Designing a minibinder against a DUF2141 domain

A tryptophan on a short helix is the landmark of this binding site, on a DUF2141 domain-containing protein from Roseobacteraceae. Near it lies a hydrophobic patch of strand, bordered by an acidic loop. The binder is a 74-residue minibinder with a sheet and a helix. All structures and binding effects here are computational predictions, with no experimental measurements behind them.

Target sequence: MTRFLTLAAVLTVLSSPASAEGLRLTIDGTRNSQGNILIAVFSEAKAYETLDFWQAEAFAAVPARPGSTAHAFPELTAGPYAVVLFHDENGDEDLNFNGGRPLEGIGVSGAGSPQDEPGFAEASVAPGNTKIHVFYGG

Starting binder: MPSRIRPLGNRIELEPLPDGAYLVRYFAVYEDEEGNVHNEEFRGIFKDGKLTVDADDETIKLRLIMSFLAFMMR

Predicted complex (target, then binder):
Amino acid sequence: MTRFLTLAAVLTVLSSPASAEGLRLTIDGTRNSQGNILIAVFSEAKAYETLDFWQAEAFAAVPARPGSTAHAFPELTAGPYAVVLFHDENGDEDLNFNGGRPLEGIGVSGAGSPQDEPGFAEASVAPGNTKIHVFYGG
Amino acid sequence: MPSRIRPLGNRIELEPLPDGAYLVRYFAVYEDEEGNVHNEEFRGIFKDGKLTVDADDETIKLRLIMSFLAFMMR
């Protein structure tokens, strides 16, 4: 029992109270790195399920990056959160439509395919790291 | 430090314009940090597949842009 106090210094890192960070996103599947990713975060089921973006809790517009795009919401420490995002490839704060249909890539937390439409419970994530994949309709 | 709002309601109307564009009218109700309720109209132009939104606050602008995207997807 000669080195017991020496190990305690290493364990203090694991006992840090900073375990509840903000919401951190890794966004992948973008078909190019042009333009921006427009991000909305919902904290209420009804707003998410009706896509009432006016009611969303947080928003960001971030440049698309090669490979994957990262963004953090350090203020989002409670949860649960459902995330909806769009790839706005022209990046001029305009949306592009063809025949009334958006051409944008779409990602939703909890969605594993372009046909997935998760409900709020399935889409919900806690603060911390979440990966969201962008799918394109066609 | 930016003004936080508590959103209360929103609806979107499209008005056709003579040049083939659309005036996008957003009718928003929200409560500011001091508890005052605001009824505001925000506007955008949708033409040639592009939406431009006339709002100074970037967070409000993003809410309106994404609300229009959802409106058009329906």

At the start, the binder's sheet and helix surround that tryptophan, the target's Trp54, and the helix runs across the hydrophobic patch toward the target's Phe97. Each trial makes replacements in the binder and is compared with the current lead, the best design up to that point.

The first trial puts isoleucine in place of Met66, a helix residue lying against the target's Leu38, Ile39, Ala40, Phe53, Phe59 and Phe86. Predicted binding is weaker, and the binder cannot be placed reliably. Isoleucine is hydrophobic too, but its shorter, branched shape may fit this pocket poorly.

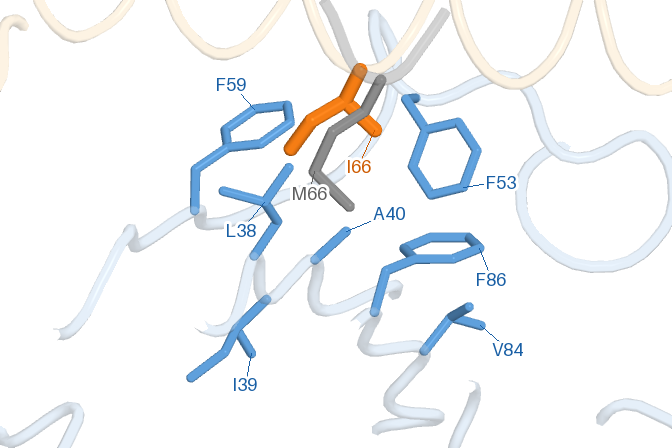
Isoleucine (orange) in place of Met66 (gray), with the target's Leu38, Phe53, Phe59 and Phe86 in blue. The close-ups each come from a single predicted structure, whose polar contacts are dashed; the text goes by what most predictions agree on, which may be fewer bonds.

Next come tyrosine in place of Lys61, which forms a salt bridge with the target's Glu93, and glutamine in place of Leu69, which touches the target's Phe86, Leu95, Phe97 and Pro102. Predicted binding is about the same, so the starting design stays. The binder shifts: the tyrosine finds Phe97, the glutamine keeps Phe86 and Pro102, and the binder's Gly49 loses its backbone hydrogen bond to Phe97. Gains and losses may cancel.

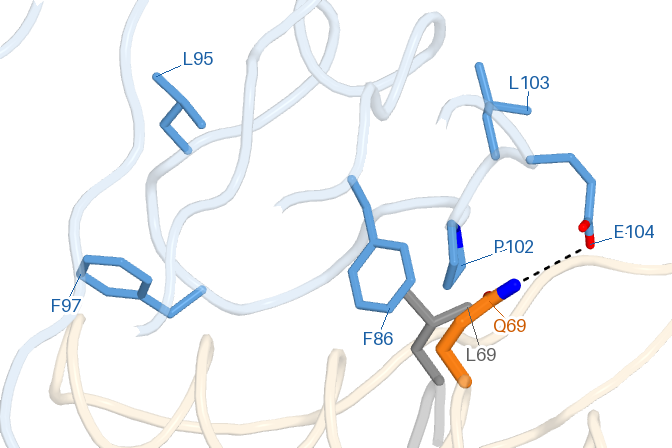
Glutamine in place of Leu69, near the target's Phe86, Leu95, Phe97 and Pro102.

Back in the hydrophobic pocket, a trial puts phenylalanine in place of Met66. This is predicted to stabilize the complex, and it becomes the current lead. The ring keeps methionine's neighbors, while the binder's Arg63 gains a hydrogen bond to the backbone of the target's Phe53. A larger, stiffer side chain probably fills this aromatic-lined space better.

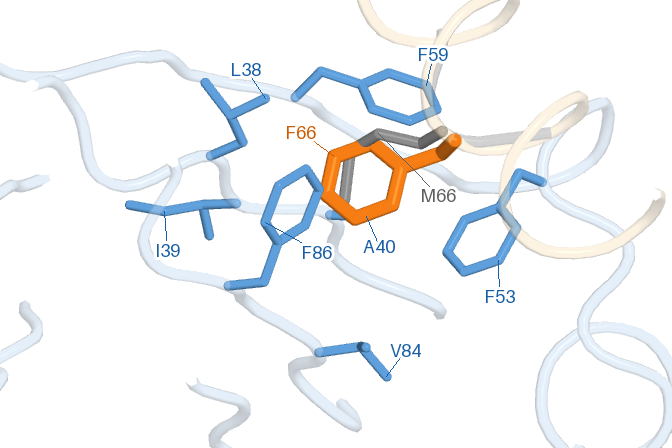
Phenylalanine in place of Met66, among the target's Leu38, Phe53, Phe59 and Phe86.

The following trial puts phenylalanine in place of both Lys50, a strand residue against the target's Asp94, and Thr59, a helix residue that grazes the target's Phe59. Together they are predicted to destabilize the complex. The ring at 50 meets Asp94 and Asn96, the ring at 59 meets Phe59, and contacts around Trp54 rearrange. Losing a positive charge beside an acidic loop could be the cost, though either replacement may be responsible.

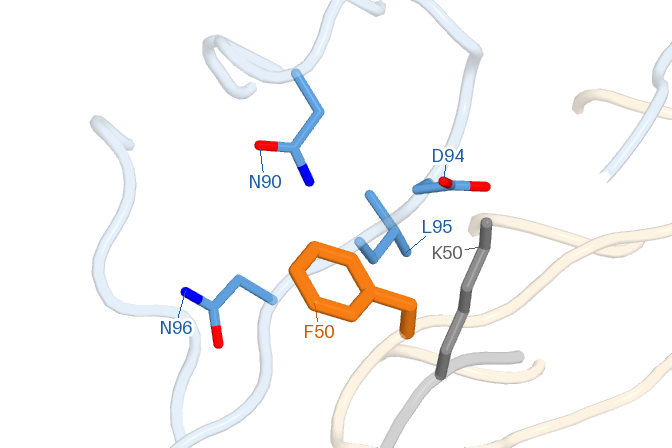
Phenylalanine in place of Lys50, beside the target's Asp94 and Asn96.

Farther along the helix, leucine goes in place of Phe68, which touches the target's Leu95 and Phe97, and isoleucine in place of Ala70, which touches the target's Phe53. The pair gives weaker predicted binding. Isoleucine still reaches Phe53, but leucine has no lasting hold on the target. The missing ring is a plausible cause, as is crowding at 70.

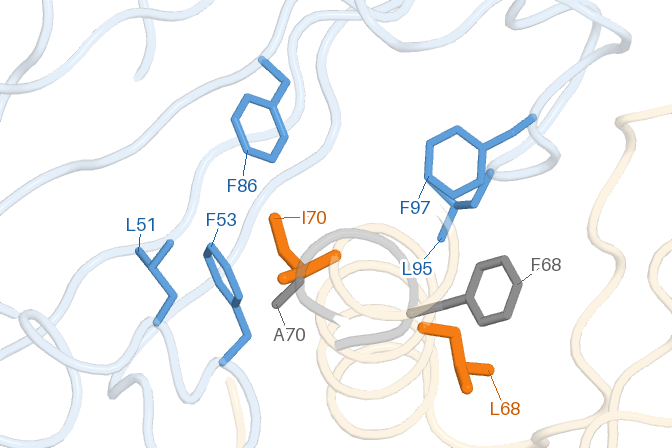
Leucine in place of Phe68 and isoleucine in place of Ala70, with the target's Phe53, Leu95 and Phe97.

Arginine in place of Ser67 changes a helix residue that only brushes the target's Phe53 and Trp54. The replacement is predicted to destabilize the complex. Arginine merely skims Phe53, while the binder's Phe42 leaves Trp54 and its Arg63 loses the hydrogen bond to Phe53. The long, charged side chain may disturb its neighbors for little return.

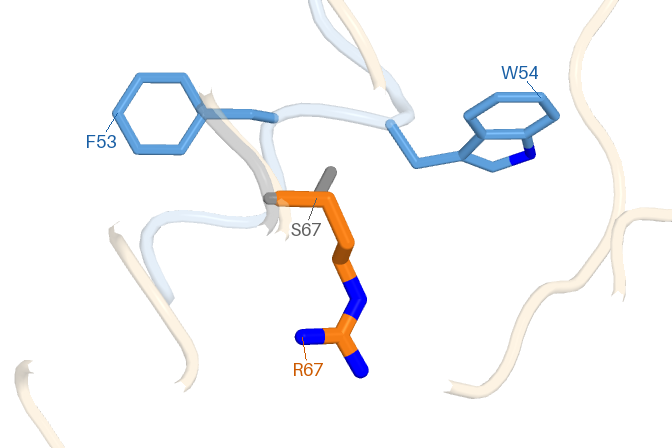
Arginine in place of Ser67, near the target's Phe53 and Trp54.

Another trial puts asparagine in place of Phe66, the ring in the target's hydrophobic pocket. Predicted binding is far weaker, with no dependable binding arrangement. A small polar amide would leave the pocket underfilled and find few hydrogen-bond partners there.

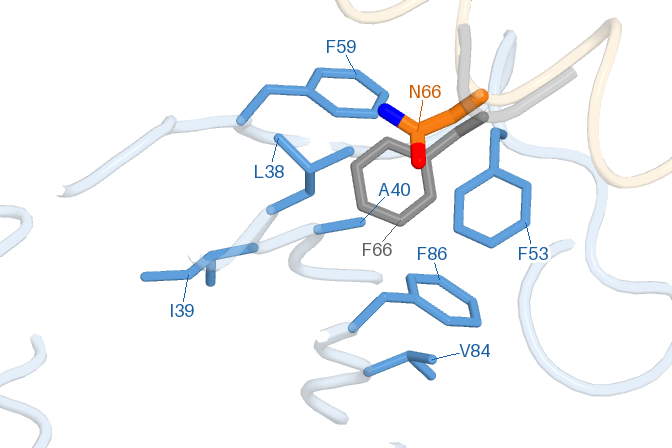
Asparagine in place of Phe66, with the target's Leu38, Phe53, Phe59 and Phe86.

In the sheet, tyrosine goes in place of Phe42, which touches the target's Trp54, and arginine in place of Lys50, next to the target's Asp94. The combination is predicted to stabilize the complex, and both are carried forward. Each keeps its partner, and the binder's Arg63 now rests against the target's Phe53. Ring and charge are preserved, perhaps with a better fit, but the gain cannot be assigned to either replacement.

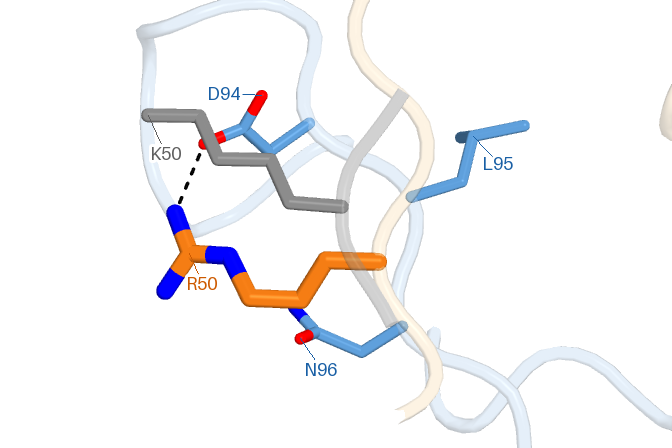
Arginine in place of Lys50, beside the target's Asp94, Leu95 and Asn96.

Then come isoleucine in place of Phe46, a strand residue on the target's Phe97, and arginine in place of Leu62, a helix residue on the target's Leu38, Phe59, Ala60 and Ala61. These are predicted to destabilize the complex severely, leaving the binder's position uncertain. Pushing a charge into a hydrophobic patch is a likely problem, and losing the ring may add to it.

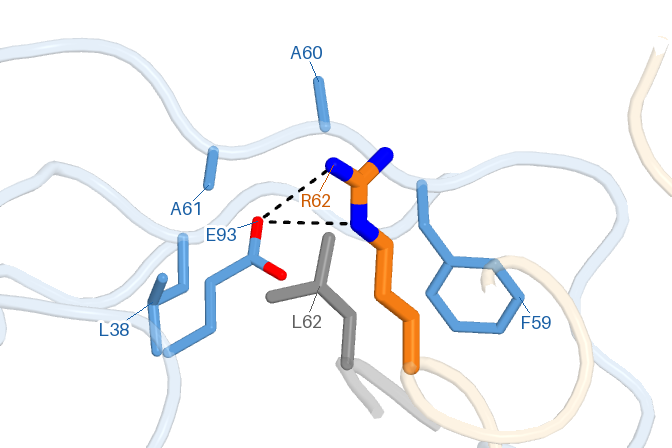
Arginine in place of Leu62, with the target's Leu38, Phe59, Ala60 and Ala61.

Leucine in place of Ile60 alters a helix residue that makes no consistent contact with the target. Predicted binding is stronger, making this the current lead. Leucine lightly touches the target's Trp54, and the binder's Asn10 gains a hydrogen bond to that tryptophan. Leucine generally suits helices better than isoleucine, which may matter as much as the faint contact.

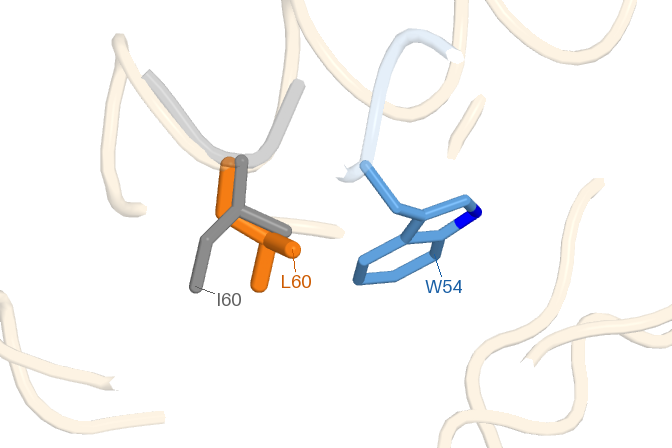
Leucine in place of Ile60, near the target's Trp54.

The next trial puts glutamate in place of both Leu62, on the hydrophobic patch, and Ser67, at the fringe of the target's Phe53 and Trp54. Far weaker binding is predicted, and no trustworthy complex emerges. Burying a charge at 62 is again a likely cause, although that position is never changed alone.

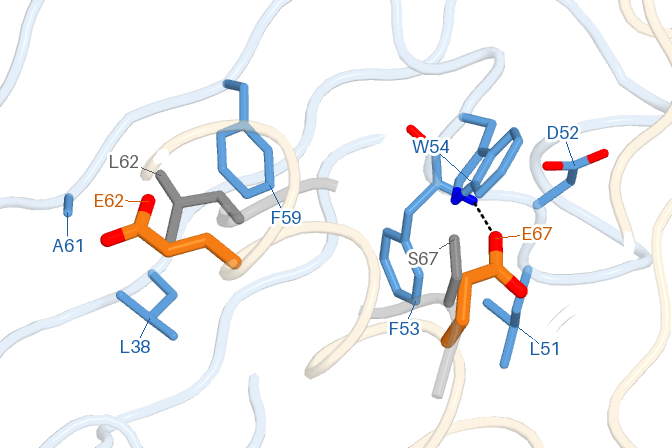
Glutamate in place of Leu62 and Ser67, with the target's Leu38, Phe53, Trp54 and Phe59.

Phenylalanine in place of Ile5, a loop residue now without a regular target partner, comes with glutamine in place of Lys61, which is salt-bridged to the target's Glu93. The result is stronger predicted binding, and both join the current lead. The ring grazes the target's Trp54, glutamine hydrogen-bonds to Glu93, and the binder's Leu60 and Phe66 settle against Trp54 and Val84, respectively. The salt bridge appears dispensable, but which replacement helps is unresolved.

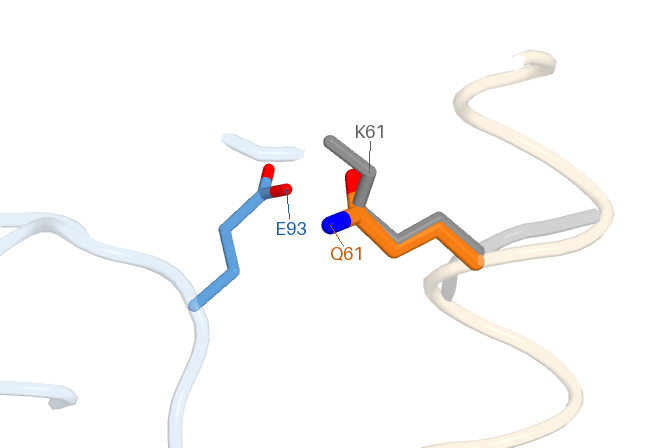
Glutamine in place of Lys61, beside the target's Glu93.

Phenylalanine in place of Asn10 changes a strand residue lying against the target's Trp54. It is predicted to destabilize the complex. The new ring also touches Trp54, but the binder's Pro7 loses that contact and its Gln61 lets go of the target's Glu93. The space around the tryptophan may be too crowded for a ring here.

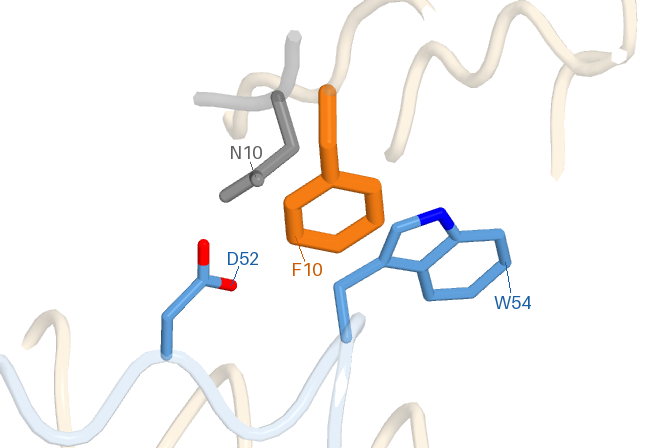
Phenylalanine in place of Asn10, near the target's Asp52 and Trp54.

A trial with tyrosine in place of Phe46 adds a hydroxyl to the ring resting on the target's Phe97. Predicted binding is essentially unchanged, and the current lead stays. Tyrosine keeps the contact, suggesting either ring serves. The binder's Gln61 again loses Glu93, so that loss alone need not be costly.

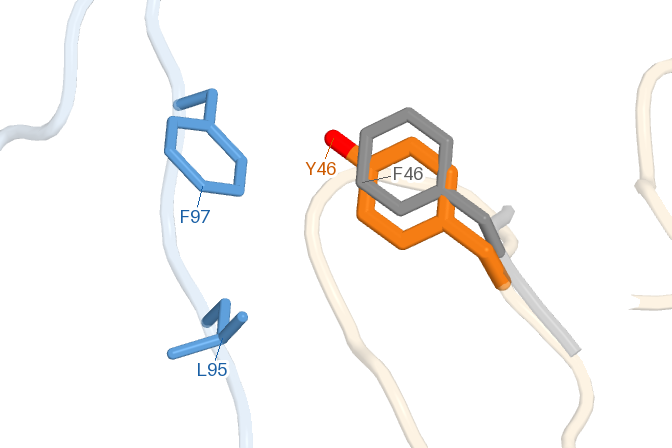
Tyrosine in place of Phe46, with the target's Leu95 and Phe97.

Aspartate goes in place of Thr59, which by now sits against the target's Phe59. Predicted binding weakens. Aspartate hardly reaches the ring, probably because a carboxylate is a poor substitute for threonine's partly nonpolar surface.

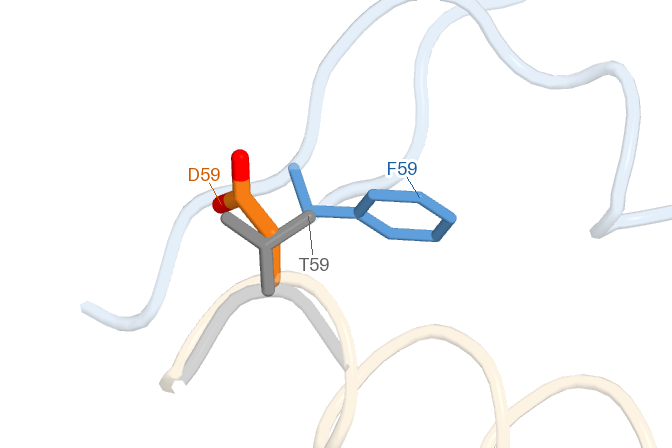
Aspartate in place of Thr59, beside the target's Phe59.

Aspartate in place of Thr59 is then paired with valine in place of Ala55, a loop residue with no stable target contact. This is predicted to destabilize the complex greatly. Valine gains no partner, aspartate again only skims the target's Phe59, and the binder's Thr52 loses a hydrogen bond to the target's Asp94. Since aspartate alone costs less, valine seems to add harm, perhaps by straining the loop.

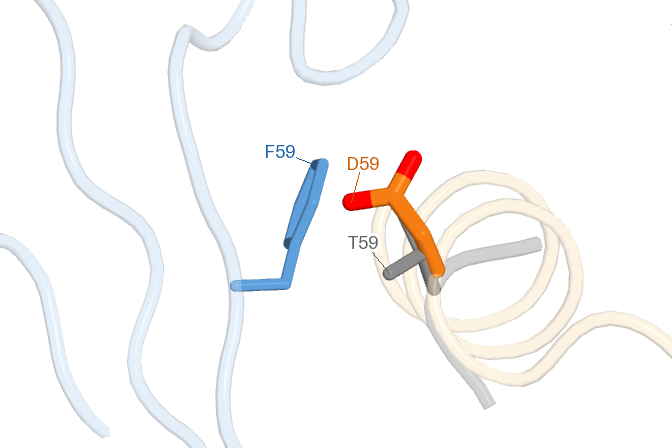
Aspartate in place of Thr59 in the paired trial, with the target's Phe59.

Tyrosine in place of Asn39 changes a strand residue that sits clear of the target. Predicted binding holds level, and the replacement is not kept. Tyrosine also finds no partner, as expected away from the interface.

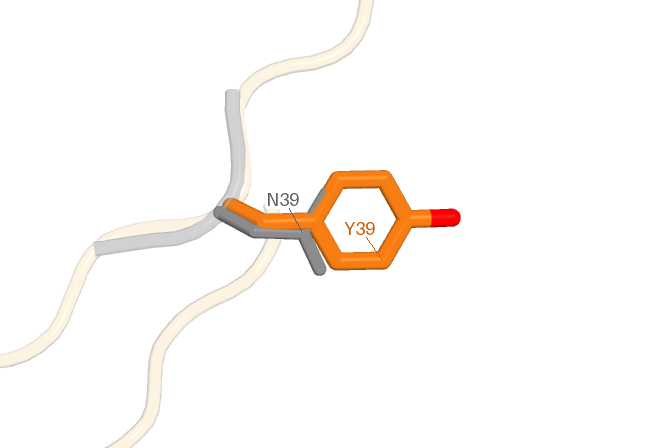
Tyrosine in place of Asn39, with no target residue close enough to draw.

Glutamine goes in place of Leu64, a helix residue against the target's Trp54. Predicted binding becomes much weaker. Glutamine still touches Trp54 and the binder's Ser67 gains a hydrogen bond to it, but the binder's Pro7 loses contact. An amide probably makes a poor wall for the hydrophobic recess holding the tryptophan.

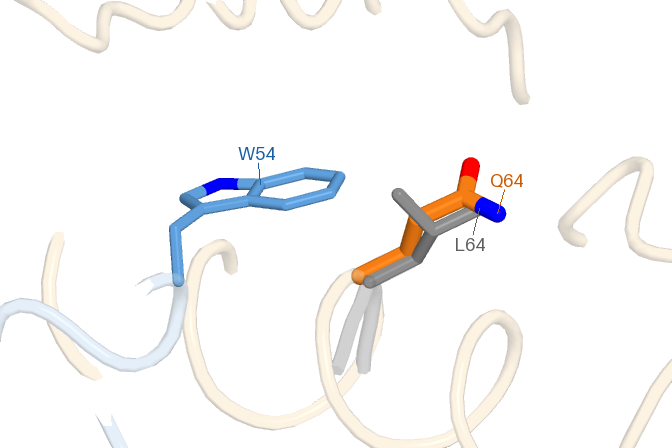
Glutamine in place of Leu64, beside the target's Trp54.

The best design overall carries Phe5, Tyr42, Arg50, Leu60, Gln61 and Phe66. Its modelled interface is confident, and its predicted binding is far stronger than the starting design's.

Final binder: MPSRFRPLGNRIELEPLPDGAYLVRYFAVYEDEEGNVHNEEYRGIFKDGRLTVDADDETLQLRLIFSFLAFMMR

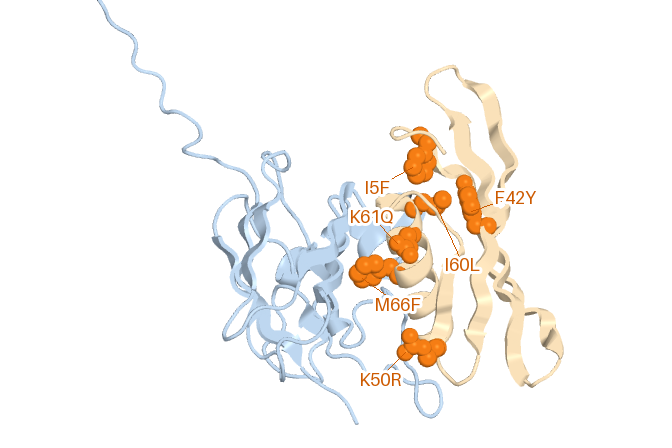
The final complex, with the target pale blue, the binder pale orange and the changed side chains as orange spheres.

The predictions favor a binder that fills the target's hydrophobic pocket and wraps its Trp54. The pocket prefers phenylalanine at binder position 66, probably with a nonpolar neighbor such as Leu62. Around Trp54, they favor leucines at binder positions 60 and 64, with Asn10 and Ser67 left small and Arg63 hydrogen-bonding to the target's backbone. The target's Phe97 is covered by phenylalanine or tyrosine at binder position 46 and by Phe68. Along the acidic loop, the favored design has Arg50 bridging to the target's Asp92 and Asp94, and Gln61 meeting its Glu93.

The predictions argue against isoleucine or asparagine at binder position 66, glutamine at 64, aspartate at 59, arginine at 67 and phenylalanine at 10. Less certainly, since they appear only in pairs, charges at 62 and valine at 55 are also best avoided.